Researcher: The target is a DUF3558 domain-containing protein from Notoacmeibacter: MQSVLVRAIGRRPGKGTLVAAIFLVAAACPSEAAESRYQTIDTATDCELLSEQLEGGSSSFLCDGPAETPFIEDHGDLRTSVAYGIDETQGERNWESFTPFNFPRPTIEWRFRDGSSEPFATIRRWSVETGSEDGARDWSILVVSRIGETPQTACTVGYIDARRIENANVMARIIADAIAEDFHCRDYPPIYRPDDRQLRAIVSR

The starting nanobody, numbered sequentially, is: EVQLVESGGGLVQAGESLRLSCAASGSTSNIYMMGWYRQPPGKQREGVAAISRFNSTSYAESVKGRFAISKANAKNTVYLQMNSLRPEDTAVYYCKVWLSPPSYWGQGTQVTVSS

Modelled complex:
């Protein structure tokens, strides 16, 4: 048992003083900067049709993202589900969409860490139908997605209601950069902003 | 802006057919979906059928097998073929077109099915 004791009172100050080298471990908050690259697609003309079911009108498309990152769009019953990092050789995708009729808008924001040639997440706006009134009352939802290695590791990590959240694109980037790479698709619930019943009720996953 | 012109409504006997048309004009290159809703007397507006630019379709259960939706892309026109009409199909039928955003509604066309 060794204890470091305060030296006895009466020691001569000044002479024989040990110079303690204080190693300041700066609490560095290295935040790896990230950047966006934007892709605008028309799925019908820019992607490869993988399958089409004539009765019922379902279809699947294989699309190419930056850095040869594949993604699949599955369409059925006027709803869309998208899986990033997944190609046609890897089997059935999980269905992640919205209960009302919906479609993704054509521009995809791909997130890259500085110095990386491969994207780690996507942000894409969805239009989701709200009902029968005239005008632009449809939901505008930013969907933050993880880029997966298998169908089970490709999933949505966040939903932001852009009609109610100011600076929703900034919030989407914060969520993507903070959680997408380490997100456990089967174990973690997605983030909702705002976190309320209205937004949760329209998500179908 | 998009303008919608609906046509094809009218009065028919039960068991007969009608074909509704909805022609879209204006800034139509960004139309994602087109469809039909109806409002029966004294009831809320309900979806009938819709078709997307990817040929995905949806039908209300009450019309499956009797109604068929189709489109003519060159004319930006959506059609609703209504066969084996029943008195409960009586409603004002509205065309709806979805852009990203907004959505547009037609003025409605009356369909009346007498027994």
């Amino acid at each position: 048992m060794q204890s470091v004791l305060v030296r006895a009172i009466g020691r001569r100050p000044g002479k024989g003083t040990l110079v303690a080298a204080i190693f300041l471990v700066a609490a560095a908050c290295p935040s790896e900067a990230a950047e966006s690259r934007y892709q605008t697609i028309d799925t019908a003309t820019d992607c490869e049709l993988l399958s089409e079911q004539l009765e019922g009108g379902s279809s699947s498309f294989l699309c190419d993202g930056p850095a040869e990152t594949p993604f699949i769009e599955d369409h059925g019953d006027l709803r869309t589900s998208v899986a990033y990092g997944i190609d046609e050789t890897q089997g059935e995708r999980n269905w992640e969409s919205f209960t009302p009729f919906n479609f993704p808008r054509p521009t995809i924001e791909w997130r890259f860490r500085d110095g990386s040639s491969e994207p780690f997440a996507t942000i894409r706006r969805w239009s989701v139908e709200t009902g029968s009134e005239d005008g632009a009352r449809d939901w505008s939802i930013l969907v933050v997605s993880r880029i997966g290695e298998t169908p089970q590791t490709a999933c949505t990590v966040g939903y932001i209601d852009a009609r109610r959240i100011e600076n929703a694109n900034v919030m989407a980037r914060i969520i993507a950069d903070a959680i997408a790479e380490d997100f456990h698709c089967r174990d973690y619930p997605p983030i909702y902003r705002p976190d309320d019943r209205q937004l949760r009720a329209i998500v179908s996953r | 802006e998009v303008q919608l012109v609906e046509s094809g409504g009218g009065l028919v006997q039960a068991g007969e057919s009608l074909r509704l048309s909805c022609a879209a004009s204006g800034s139509t290159s960004n139309i994602y979906m087109m469809g039909w809703y109806r409002q029966p007397p004294g009831k809320q507006r309900e979806g009938v059928a819709a078709i997307s630019r990817f040929n995905s379709t949806s039908y209300a259960e009450s019309v499956k097998g009797r109604f068929a939706i189709s489109k003519a892309n060159a004319k930006n026109t959506v059609y609703l073929q209504m066969n084996s009409l029943r008195p409960e199909d009586t409603a004002v039928y509205y065309c709806k077109v979805w852009l990203s955003p907004p959505s547009y509604w037609g003025q409605g066309t009356q369909v009346t099915v007498s027994s």

Modeller: Every structure and outcome here, whether gain, loss or no change, is computed rather than measured.

Researcher: What happens with leucine in place of the binder's Phe54 and tyrosine in place of Ser100?

Modeller: The modelled interaction gets stronger, making this the reference. In CDR2, leucine keeps phenylalanine's contacts with target Thr43, Ala44, Phe61 and His75. In CDR3, tyrosine trades serine's hydrogen bond to target Arg105 for broader packing across Phe103, Arg105 and Pro106. Either change could be responsible.

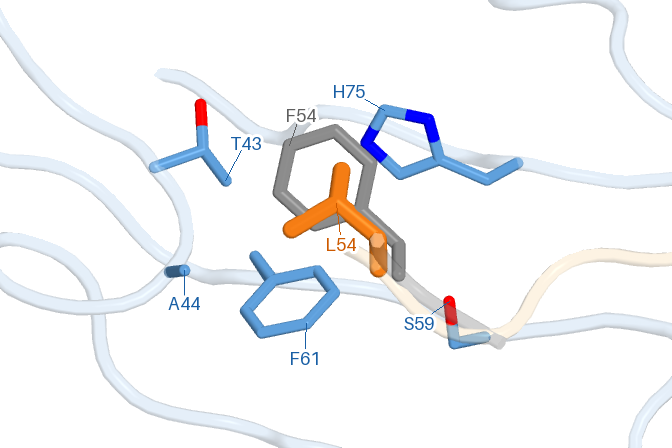
Leucine in place of Phe54 near target Phe61 and His75, with the old side chain gray, the new orange and target residues blue. Here and below, any dashes link polar atoms that lie close in one sampled model; the description keeps to bonds found in a majority of the models.

Researcher: And tyrosine in place of Arg53, with asparagine in place of Ser58?

Modeller: Predicted binding stays about level, so the reference stands. Tyrosine gives up the salt bridge to target Asp42 but rests against Ala44, while asparagine preserves serine's hydrogen bond to Asp77.

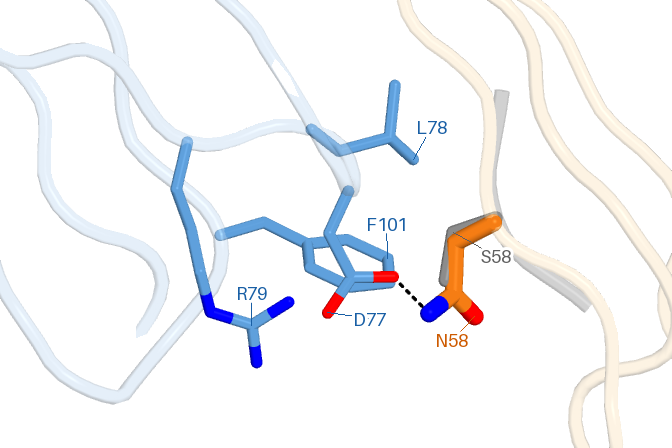
Asparagine in place of Ser58, near target Asp77, Leu78 and Phe101.

Researcher: What about proline in place of Ser56 and isoleucine in place of Thr57?

Modeller: This variant is expected to be a far weaker binder, with no reliable placement on the target. Ser56 hydrogen-bonds to the backbone of target Gly57 and Leu78 in the reference. Proline cannot donate hydrogen bonds and may distort CDR2.

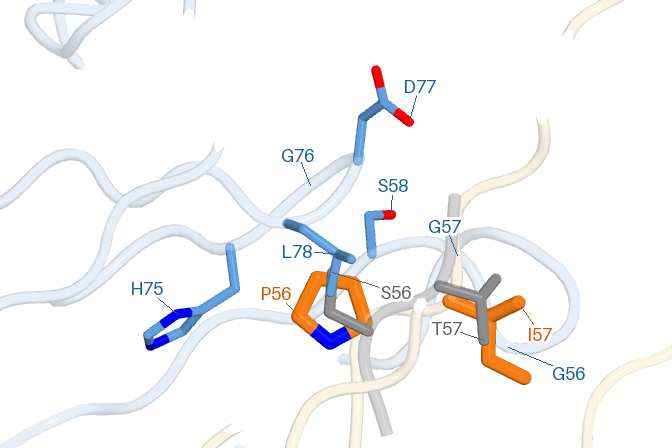
Proline and isoleucine in place of Ser56 and Thr57, overlaid on the reference pose near target Gly57 and Leu78.

Researcher: Aspartate in place of Ala50, and glycine in place of Thr57?

Modeller: That pair is computed to be highly unfavorable, and the binding arrangement is again uncertain. Both original CDR2 residues only graze the target. Aspartate might bury a charge beside hydrophobic target Leu78 and Phe101, and glycine might loosen the loop.

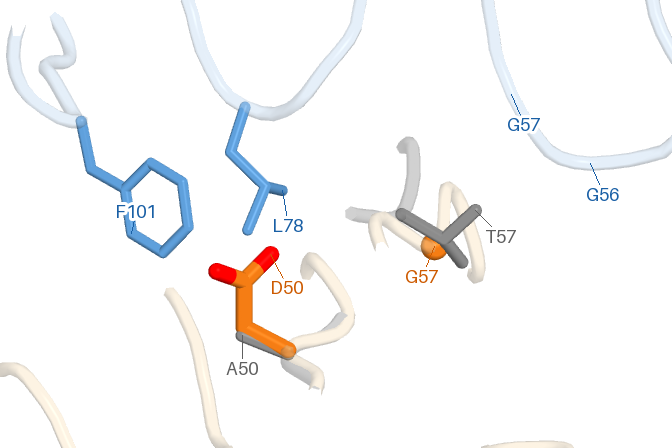
Aspartate and glycine in place of Ala50 and Thr57, overlaid on the reference pose near target Leu78 and Phe101.

Researcher: In CDR3, how do asparagine in place of Lys96 and glycine in place of Ser103 fare?

Modeller: The modelled interaction gets much weaker. Neutral asparagine loses lysine's salt bridge to target Glu129, and binder Met33 and Tyr100 come away from target Phe103. Glycine's new backbone hydrogen bond to target Gly135 apparently cannot compensate.

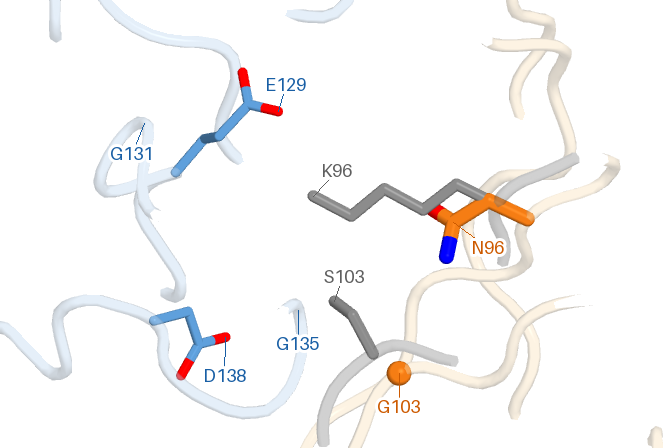
Asparagine and glycine in place of Lys96 and Ser103, near target Glu129 and Gly135.

Researcher: Suppose we put phenylalanine in place of Leu54 and lysine in place of Pro101.

Modeller: A weaker binder is expected. The restored phenylalanine misses target Phe61 this time. Lysine loses proline's packing against target Arg105, possibly because like charges repel.

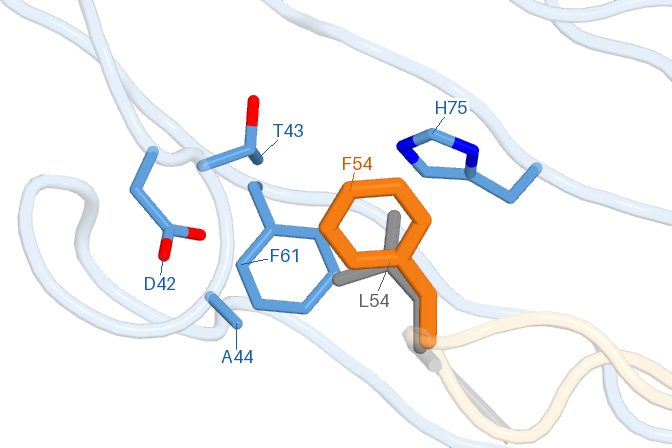
Phenylalanine in place of Leu54, near target Thr43, Ala44, Phe61 and His75.

Researcher: Methionine in place of Tyr32, with tyrosine in place of Thr57?

Modeller: The modelled interaction hardly shifts. In CDR1, methionine covers target Phe103 as tyrosine did. The new Tyr57 adds packing and hydrogen bonds along the target backbone at Leu54, Gly56 and Gly57, but more contacts bring no clear benefit.

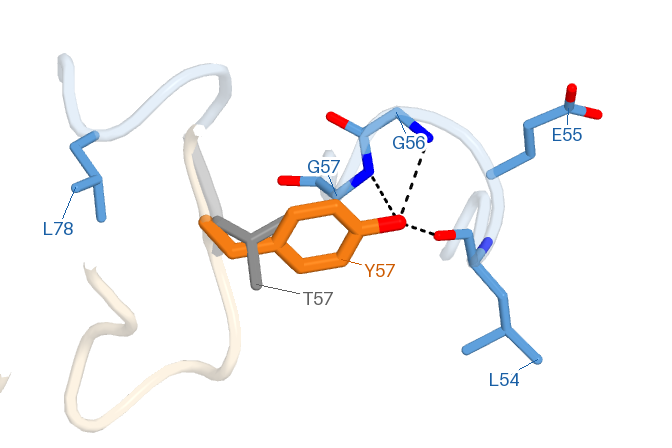
Tyrosine in place of Thr57, near target Leu54, Gly56 and Gly57.

Researcher: What follows from isoleucine in place of Arg53 and tyrosine in place of Ser58?

Modeller: The changes are computed to be strongly unfavorable, and the nanobody sits differently. Isoleucine loses the salt bridge to target Asp42. Tyrosine, perhaps too bulky for serine's spot by target Asp77, lies against Phe103 and Pro104 instead.

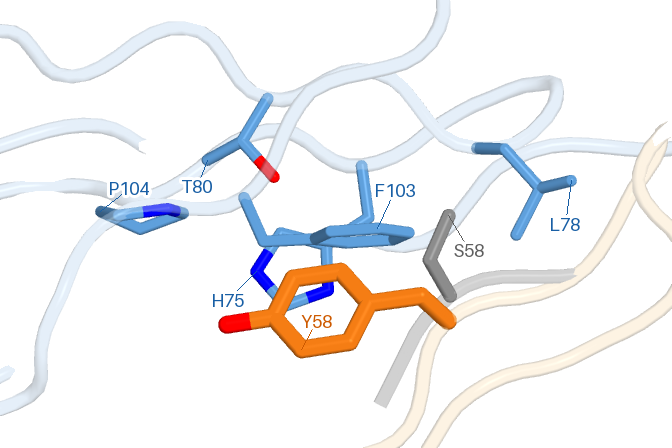
Tyrosine in place of Ser58 near target Phe103 and Pro104, with the old binder overlaid on the new pose.

Researcher: And glutamine in place of Met33, plus phenylalanine in place of Ile51?

Modeller: They are computed to be roughly neutral. In CDR1, glutamine keeps methionine's contact with target Leu78 but loses Phe101 and Phe103. Binder position 51 remains peripheral, and new CDR2 hydrogen bonds may offset the loss.

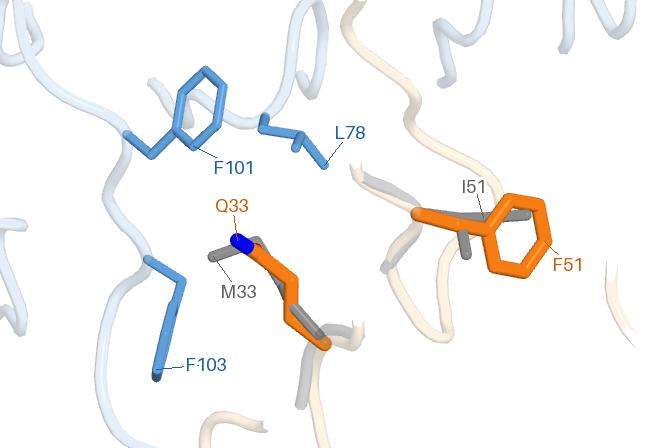
Glutamine and phenylalanine in place of Met33 and Ile51, near target Leu78, Phe101 and Phe103.

Researcher: How about lysine in place of Arg53 and aspartate in place of Pro101?

Modeller: This variant is expected to be a stronger binder and becomes the reference. Lysine retains the salt bridge to target Asp42. Aspartate lies against target Arg105, as proline did; opposite charges may help, though no salt bridge appears there. In the framework, binder Arg45 gains one with target Asp134.

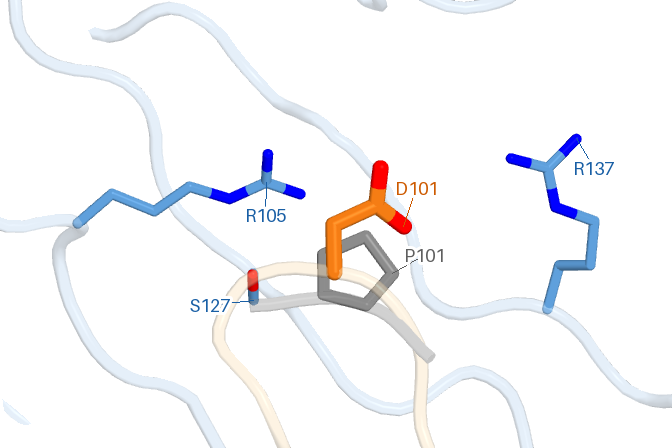
Aspartate in place of Pro101, near target Arg105, Ser127 and Arg137.

Researcher: Arginine in place of Ser56, with isoleucine in place of Ser58?

Modeller: The modelled interaction gets far weaker, and no dependable pose emerges. The serines had hydrogen-bonded to target Gly57 and Asp77. Arginine may crowd the site, and isoleucine's side chain cannot hydrogen-bond.

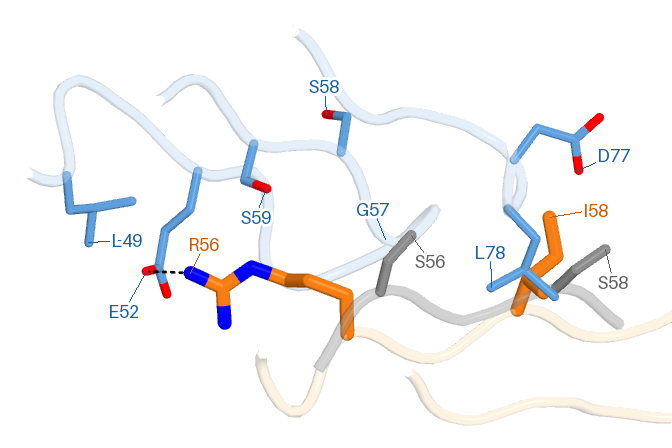
Arginine and isoleucine in place of Ser56 and Ser58, near target Gly57, Asp77 and Leu78.

Researcher: What about asparagine in place of Ser56 and leucine in place of Trp98?

Modeller: Expected binding is essentially unchanged, so neither is kept. Asparagine hydrogen-bonds to target Ser59 instead of the Gly57 backbone. In CDR3, leucine retains tryptophan's packing against target Phe103 and Glu129, without its hydrogen bond to Glu129.

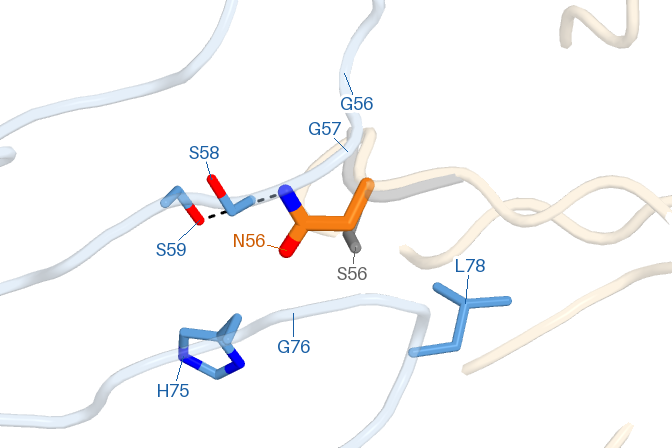
Asparagine in place of Ser56, near target Gly57 and Ser59.

Researcher: Leucine in place of Ala50, and tyrosine in place of Lys53?

Modeller: A much weaker binder is expected. Leucine presses against target Leu78 and Phe101, while binder Met33 loses Phe101 and Tyr100 loses Phe103. The new tyrosine forfeits the salt bridge to target Asp42, but an earlier variant tolerates that, so I suspect crowding by leucine.

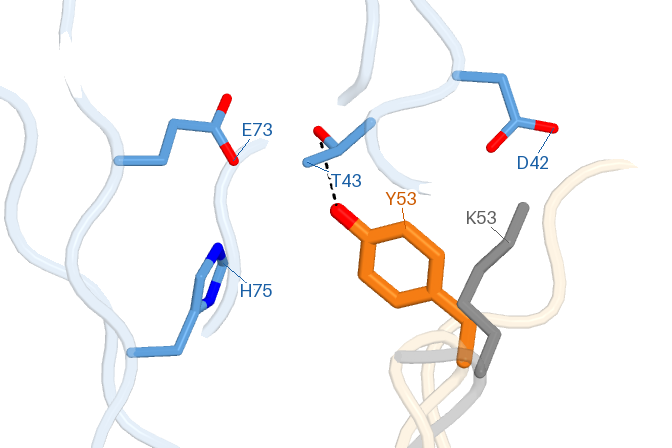
Tyrosine in place of Lys53, near target Asp42 and Thr43.

Researcher: And asparagine in place of Ser56, together with isoleucine in place of Thr57?

Modeller: This combination is computed to be favorable and becomes the reference. Asparagine again reaches target Ser59. Where threonine made little contact, isoleucine forms a backbone-to-backbone hydrogen bond with target Gly56. That bond needs no particular side chain, so the contacts only partly explain the gain.

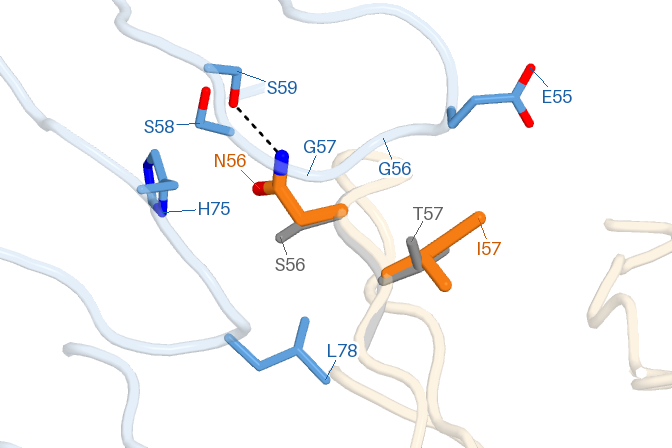
Asparagine and isoleucine in place of Ser56 and Thr57, near target Gly56 and Ser59.

Researcher: What happens with isoleucine in place of Ala50 and threonine in place of Ile57?

Modeller: The modelled interaction gets markedly weaker. Threonine keeps the backbone bond to target Gly56 and adds a hydrogen bond to Glu55. Isoleucine packs against target Leu78 and Phe101, and binder Met33 again loses Phe101, suggesting crowding, though neither change is isolated.

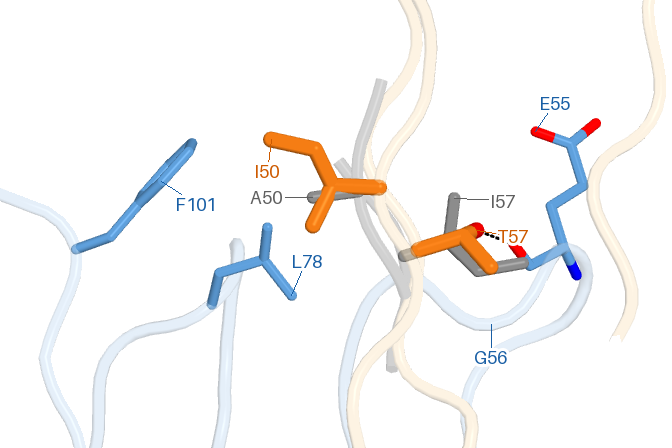
Isoleucine and threonine in place of Ala50 and Ile57, near target Gly56, Leu78 and Phe101.

Researcher: Which design comes out best overall?

Modeller: The one carrying Lys53, Leu54, Asn56, Ile57, Tyr100 and Asp101. It is expected to be a far stronger binder than the start, with a confidently predicted interface: EVQLVESGGGLVQAGESLRLSCAASGSTSNIYMMGWYRQPPGKQREGVAAISKLNNISYAESVKGRFAISKANAKNTVYLQMNSLRPEDTAVYYCKVWLYDPSYWGQGTQVTVSS

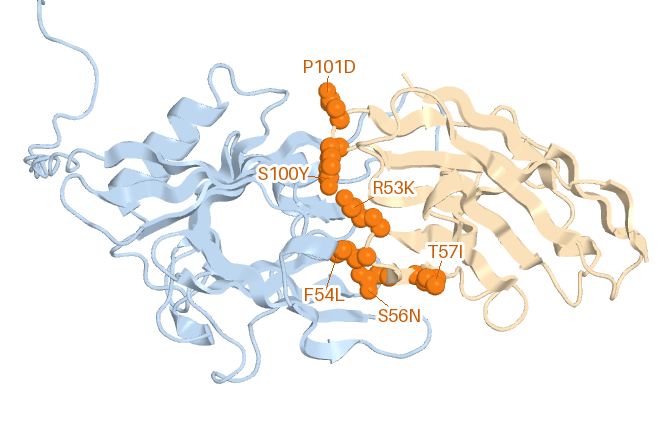
The final complex, with the target pale blue, the binder pale orange and changed side chains as orange spheres.

Researcher: What does this target want from a binder?

Modeller: The predictions favor hydrophobic cover from binder Leu54 around target Phe61, and from Tyr32, Met33, Trp98 and Tyr100 around target Phe103, though positions 32, 33 and 98 tolerate substitutes. They favor binder Lys96, Arg45 and, less strictly, Lys53 facing target Glu129, Asp134 and Asp42 respectively, with binder Asp101 near target Arg105.

In CDR2, compact hydrogen-bonding side chains suit positions 56 and 58, alongside isoleucine at 57 and a small alanine at 50. Because changes come in pairs, individual blame is uncertain, but the predictions argue against bulk or charge at 50, proline or arginine at 56, large hydrophobic residues at 58, lysine at 101 and removing the charge at 96.